# Nanobody mutations against an Actinomycetes heavy-metal-associated domain

An arginine on a target helix stands out at this site: the starting nanobody packs two isoleucines against it and hydrogen-bonds to its backbone. The target is a heavy-metal-associated domain-containing protein from Actinomycetes. All structures and binding outcomes here are computed predictions, not measurements.

Target: MCASCETGSAQTASAASESRQFSVAGMSCQPCATKVDTAVRAVAGVTDVRVDLSAGRITVAGNADENQIRAAVTDAGYRITTP

Starting nanobody: EVQLVESGGGLVQPGGSLRLSCAASGFTFDDNNIIHWVRRAPGKGEELVARLILYNGATYYADSVKGRFTISADISKNTAYLQMNSLRVEDTAVYYCARDELVFEGGTLYASYKHWGQGTLVTVSS

Backbone model:
């Protein structure tokens, strides 16, 4: 999903200037990553999510409120550890 | 060839309703898909109207359409919908359906933007 249809041909090109990274404890498998991704993506203001499973880290694009992102991760059953 | 084809647009009076359809061909909607409706009004940029995350069923609506528009999908018909009620003149726009796919590659999960359609015009005028 993107804010502009003209720019949405590759995920790496669209996630540049507003990205924030969060460390997430407890993500050890692909289904875990999908659960976190989709929960965070449902937060208002999120335009993109990327989950690096080996690093235990998510990258969130958009202007979503950090407390809402944290709540979404907690509701999914995981925990953001402070960066 | 993979395509998304929007239909259901037209001219409607304020307060009226329309249902837009987005039919997929060349692929099947599944849990890895995220479906969007985006609109472009004359002289304005693109606005995300609604989003449906098929994996968990979560939806997002722009504040300008909350309570009036509903996004849904019928997987058995390979079609997504946007039900638009209580239409206003400011809802006049070309409406586009778009689809992203969640991909797990090299230990990273990300949305790979795949396709969007050519749009269907909605005109709300008395």

Numbering is sequential along each chain, not an antibody scheme. Every mutation is in the binder and is made on the incumbent, the best design so far, which stays until a mutant beats it.

## T108G

T108 in CDR3 grazes target strand residues R50, V51 and D52. Glycine is expected to hurt badly, and no reliable pose emerges. With so little contact to lose, extra backbone flexibility is the likelier cause.

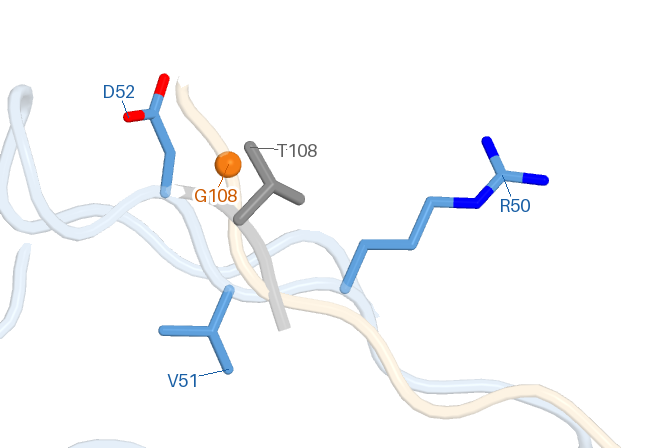
T108G beside target R50, V51 and D52, with the old side chain gray, the new residue orange and the target blue. Only one of the repeated predictions is pictured each time, with dashes for its possible hydrogen bonds; a bond that most other predictions lack is treated as absent in the text.

## L102D+T108R

L102 brushes target D37, T38 and R41, while T108 skims the strand. The pair is predicted to be very harmful, leaving the binder's placement uncertain. Either mutation could bring like charges together: D102 with target D37, or R108 with target R50.

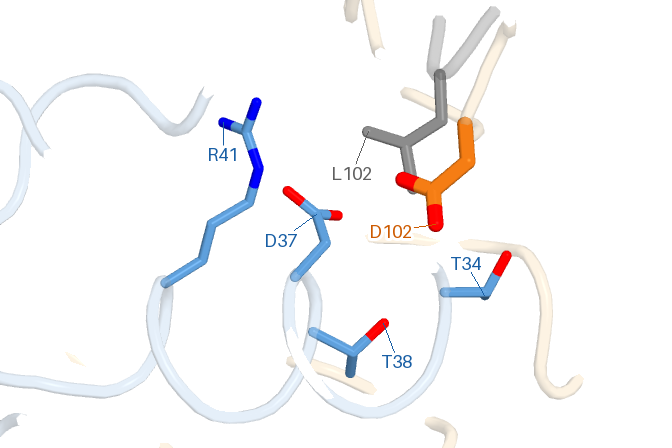
L102D near target T34, D37, T38 and R41.

## R51F+Y55Q

In CDR2, R51 hydrogen-bonds to the backbone of target R41, and Y55 rests on target T34 and T38. This mutant is expected to hurt severely and has no dependable pose. Phenylalanine cannot donate that bond and glutamine covers less helix, so either may be responsible.

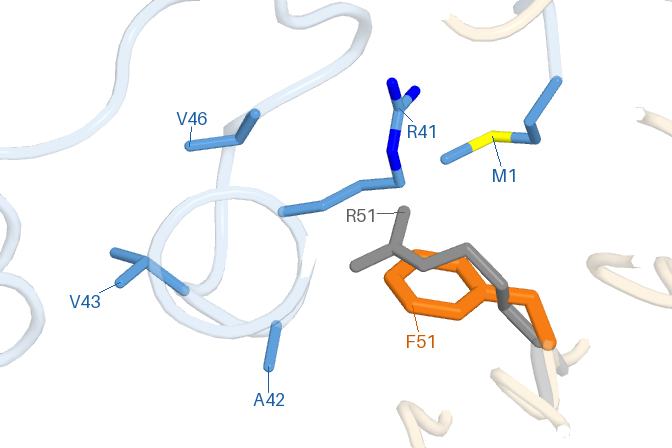
R51F overlaid on the earlier pose, near target R41, A42, V43 and V46.

## I53M+L109Y

I53 sits against target T38, R41 and A42. L109 lies on target A33, T34 and D37 and pairs its backbone with target V51. Replacing both is predicted to be highly harmful. The complex is unresolved, perhaps because these snug sites cannot take longer side chains.

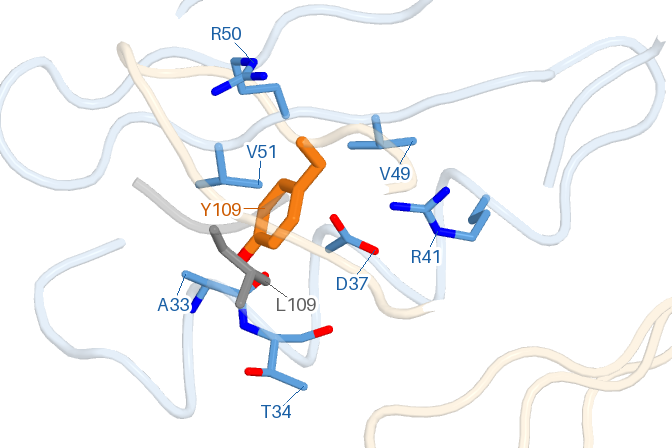
L109Y overlaid on the earlier pose, among target A33, T34, D37 and V51.

## F104L

F104 contacts target Q30 and L53. Leucine is expected to hurt, and its contacts cannot be assigned confidently. It remains hydrophobic, which suggests that the ring's size or shape matters.

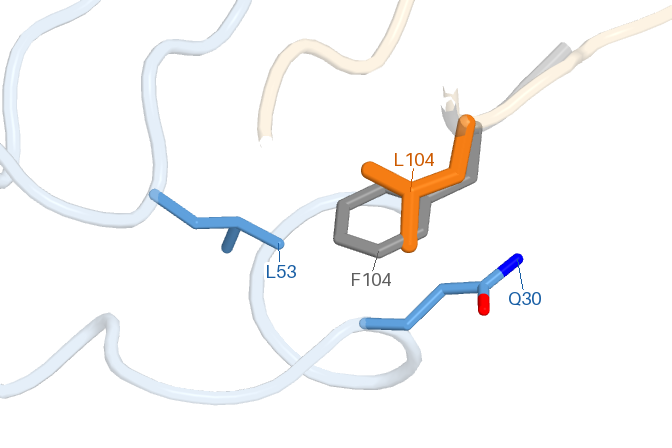
F104L with target Q30 and L53.

## T108E+S112N

T108 lightly meets the target strand, and S112 has no lasting contact. The mutant is predicted to be harmless, with no gain, and is not kept. E108 forms a salt bridge with target R50 but also presses against the like-charged target D52, so attraction and repulsion may cancel. N112 finds no steady partner.

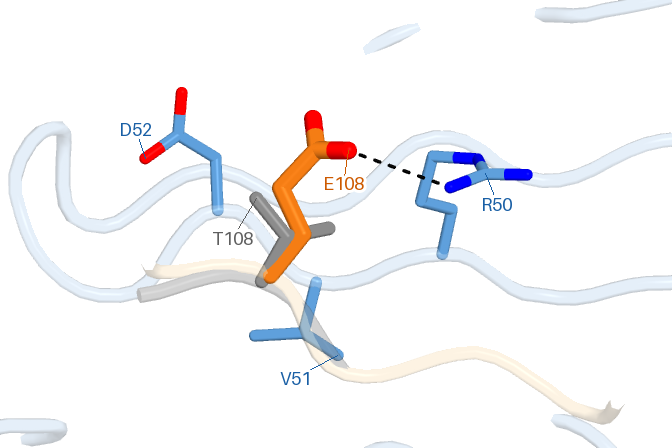
T108E facing target R50, V51 and D52.

## F104S+Y113F

F104 leans on target Q30 and L53, and Y113 on target G8. Together these mutations are expected to hurt greatly, with no trustworthy pose. Losing the ring at 104 would fit the F104L result, although Y113F may contribute.

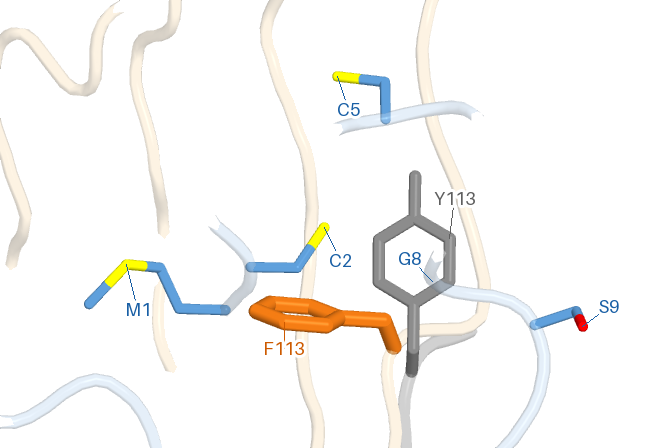
Y113F overlaid on the earlier pose, near target C5, G8 and S9.

## Y55S+Y113S

Y55 covers target T34 and T38, while Y113 touches target G8. Two serines are predicted to be harmful. The pose shifts, S55 only just reaches T38, and S113 loses steady contact. Reduced packing on the helix is a plausible cause.

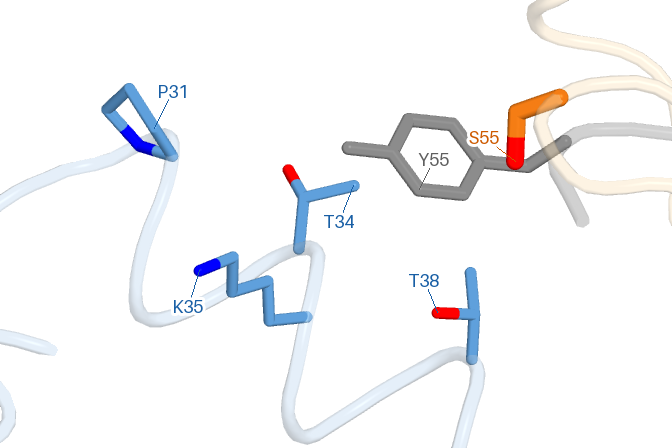
Y55S beside target P31, T34, K35 and T38.

## A111S+Y113L

A111 makes glancing contact with target R41, D48 and V49, and Y113 meets target G8. The pair is expected neither to help nor to hurt, so the incumbent stays. S111 hydrogen-bonds to D48, while L113 has no stable contact. Either the G8 contact matters little or the new bond offsets its loss.

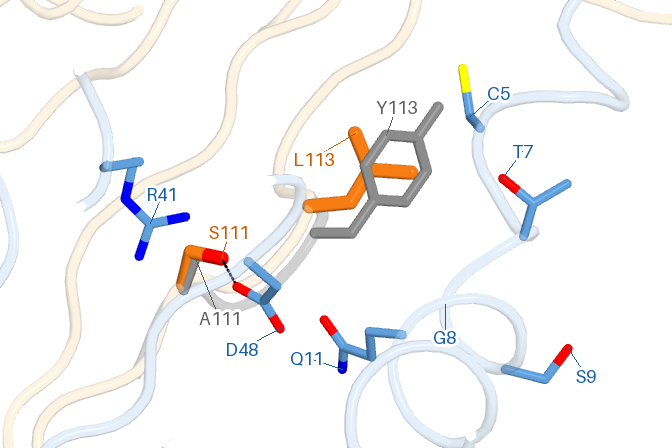
A111S+Y113L with target G8, R41 and D48.

## D100Y+Y110Q

D100 has no consistent target partner, and Y110 lies against target R50. This mutant is predicted to be very harmful and cannot be placed reliably. Glutamine may forfeit aromatic packing on the arginine, or a bulky Y100 may distort CDR3.

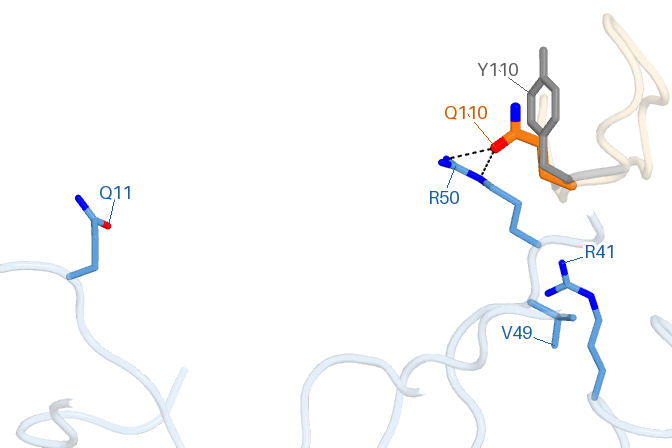
Y110Q near target Q11, R41, V49 and R50.

## R51Y+I53W

R51 bonds to the backbone of target R41, and I53 fits against target T38, R41 and A42. Aromatics at both positions are expected to hurt badly. No convincing pose remains, plausibly because the bond is lost or the rings crowd the helix.

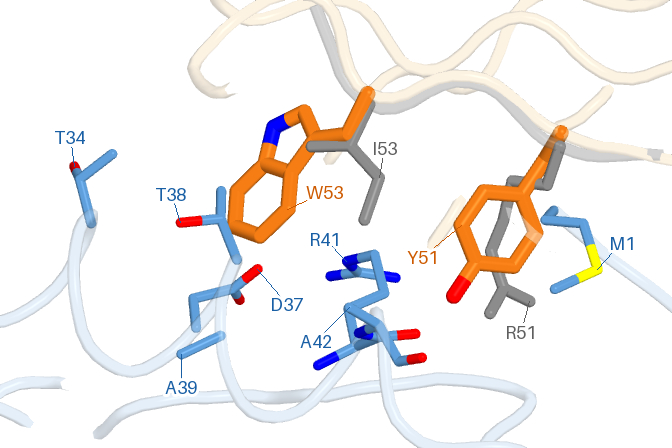
R51Y+I53W overlaid on the earlier pose, against target T38, R41 and A42.

## Y55W

Y55 lies over target T34 and T38. Tryptophan is predicted to be harmful, and the pose becomes uncertain. Aromatic character alone seems insufficient, and the larger ring may fit this helix poorly.

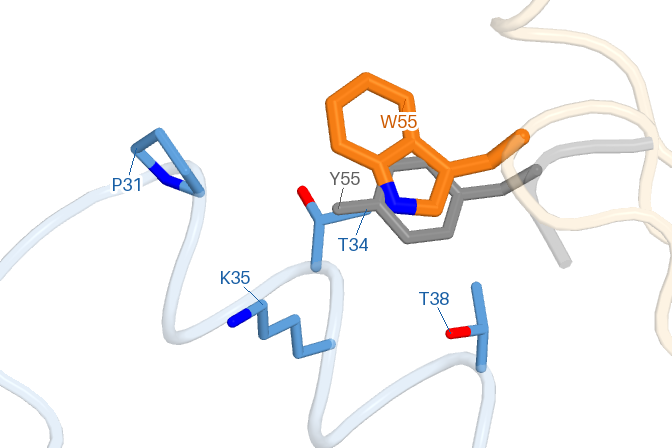
Y55W beside target P31, T34, K35 and T38.

## N56Y+T108D

N56 hydrogen-bonds to target T38, and T108 grazes the strand. The combination is expected to hurt severely, giving no reliable complex. Tyrosine may break the bond, or aspartate may feel repulsion from target D52 without reaching target R50 as glutamate does.

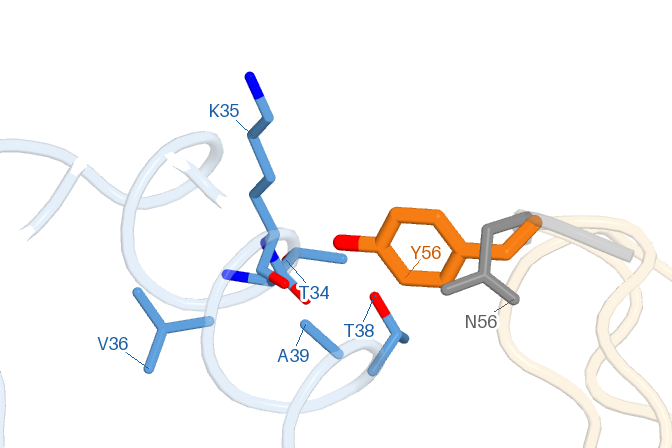
N56Y overlaid on the earlier pose, near target K35, T38 and A39.

## D100E+T108I

D100 lacks steady contact, and T108 only brushes target R50, V51 and D52. The mutant is predicted to be helpful and becomes the incumbent. I108 packs against R50 and D52 without adding charge, while E100 has no steady partner. The packing looks useful, but this mutant cannot separate the two mutations.

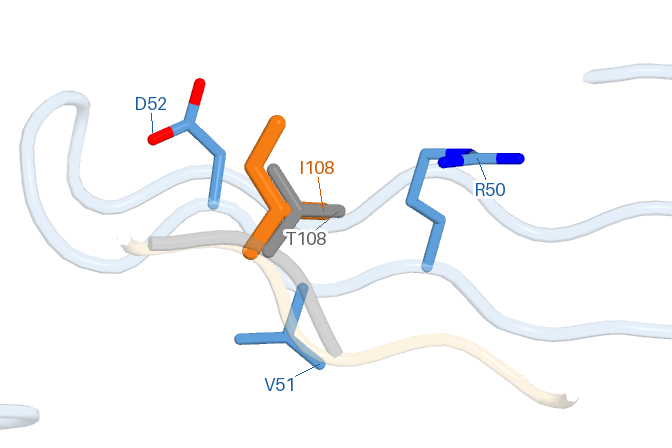
T108I facing target R50, V51 and D52.

## A58K+L109E

A58 touches target A42, while L109 contacts target A33, T34 and D37 and the backbone of target V51. These charged replacements are expected to hurt greatly, and no pose is dependable. E109 would probably bury a negative charge beside D37, and K58 may be too long for its space.

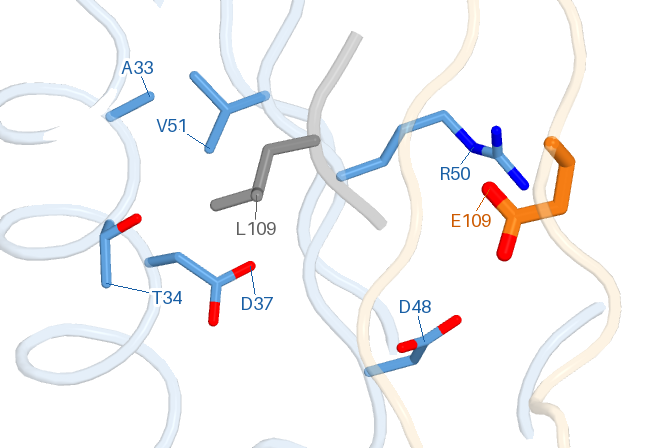
L109E overlaid on the earlier pose, among target A33, T34, D37 and V51.

## I108T

I108 rests on target R50 and D52. Restoring threonine is predicted to be harmless, and the incumbent keeps I108. T108 still packs against R50. This points to D100E as the likelier source of the earlier gain, though its contacts do not explain why.

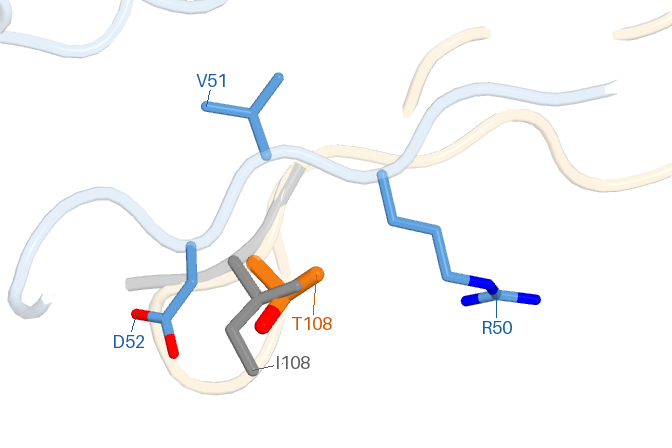
I108T facing target R50, V51 and D52.

## G107N

G107 shares a backbone hydrogen bond with target L53. Asparagine is expected to help and is carried forward. N107 keeps that bond and packs against target L53 and S54, while binder F104 gains contact with target A33. A side chain here apparently uses surface that glycine leaves uncovered.

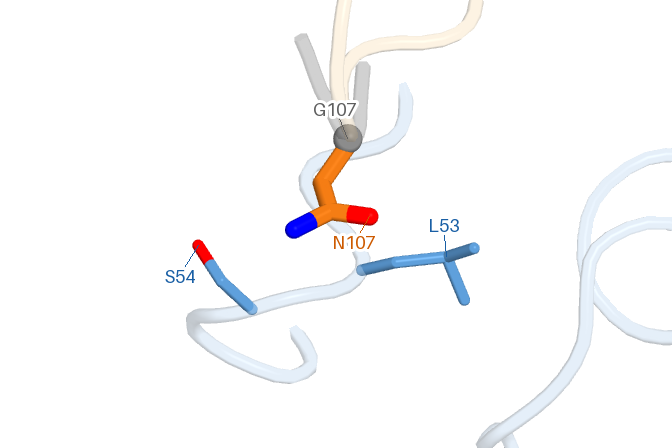
G107N beside target L53 and S54.

## E101R+N107S

E101 has no persistent contact. N107 lies against target L53 and S54 and bonds to the L53 backbone. The pair is predicted to be helpful and joins the incumbent. S107 retains the backbone bond and adds a hydrogen bond to S54, and binder L102 now packs against target D37. R101 has no steady partner. The gain could come from the new bond, an indirect effect of the charge reversal, or both.

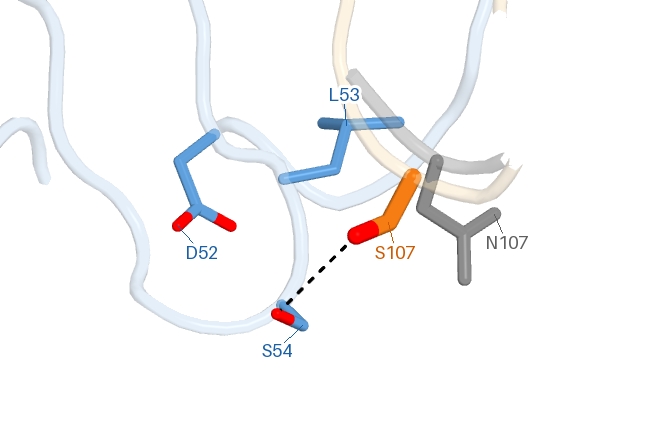
N107S near target D52, L53 and S54, with the old binder overlaid on the new pose.

## D100E+E101R+G107S+T108I

This combination is the best design overall. It is predicted to be far better than the start, with moderate confidence in its interface.

Final nanobody: EVQLVESGGGLVQPGGSLRLSCAASGFTFDDNNIIHWVRRAPGKGEELVARLILYNGATYYADSVKGRFTISADISKNTAYLQMNSLRVEDTAVYYCARERLVFEGSILYASYKHWGQGTLVTVSS

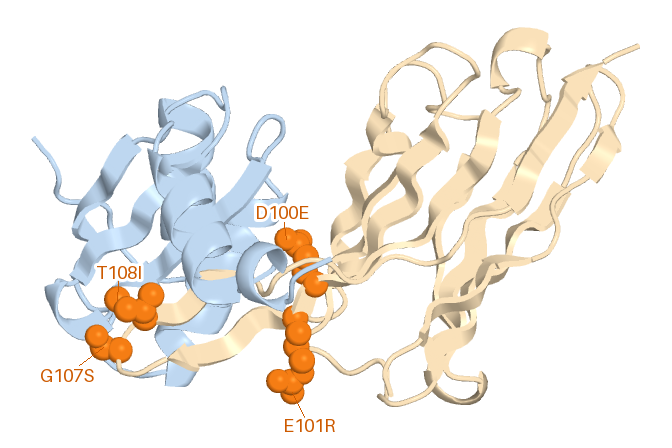
The final complex, with the target pale blue, the binder pale orange and side chains that differ from the start as orange spheres.

## What this target wants

Along the target helix, the predictions favor keeping binder I34 and I53 against target R41, binder R51 and N56 as hydrogen-bond partners, and binder Y55 over target T34 and T38. In CDR3 they favor phenylalanine at 104 and leucine at 109. Support for positions 51, 53, 56 and 109 comes from double mutants, and I34 is untested.

Along the target strand, they favor backbone pairing from binder 107 and 109 to target L53 and V51. A small polar side chain at 107 reaches target S54, and either isoleucine or threonine suits 108. Binder E100 and R101 accompany gains that their contacts do not explain, and E100 even ends up near the like-charged target D48.

The predictions argue against glycine at 108, leucine at 104 and tryptophan at 55. Less directly, they discourage bulky replacements in CDR2 and acidic side chains beside target D37.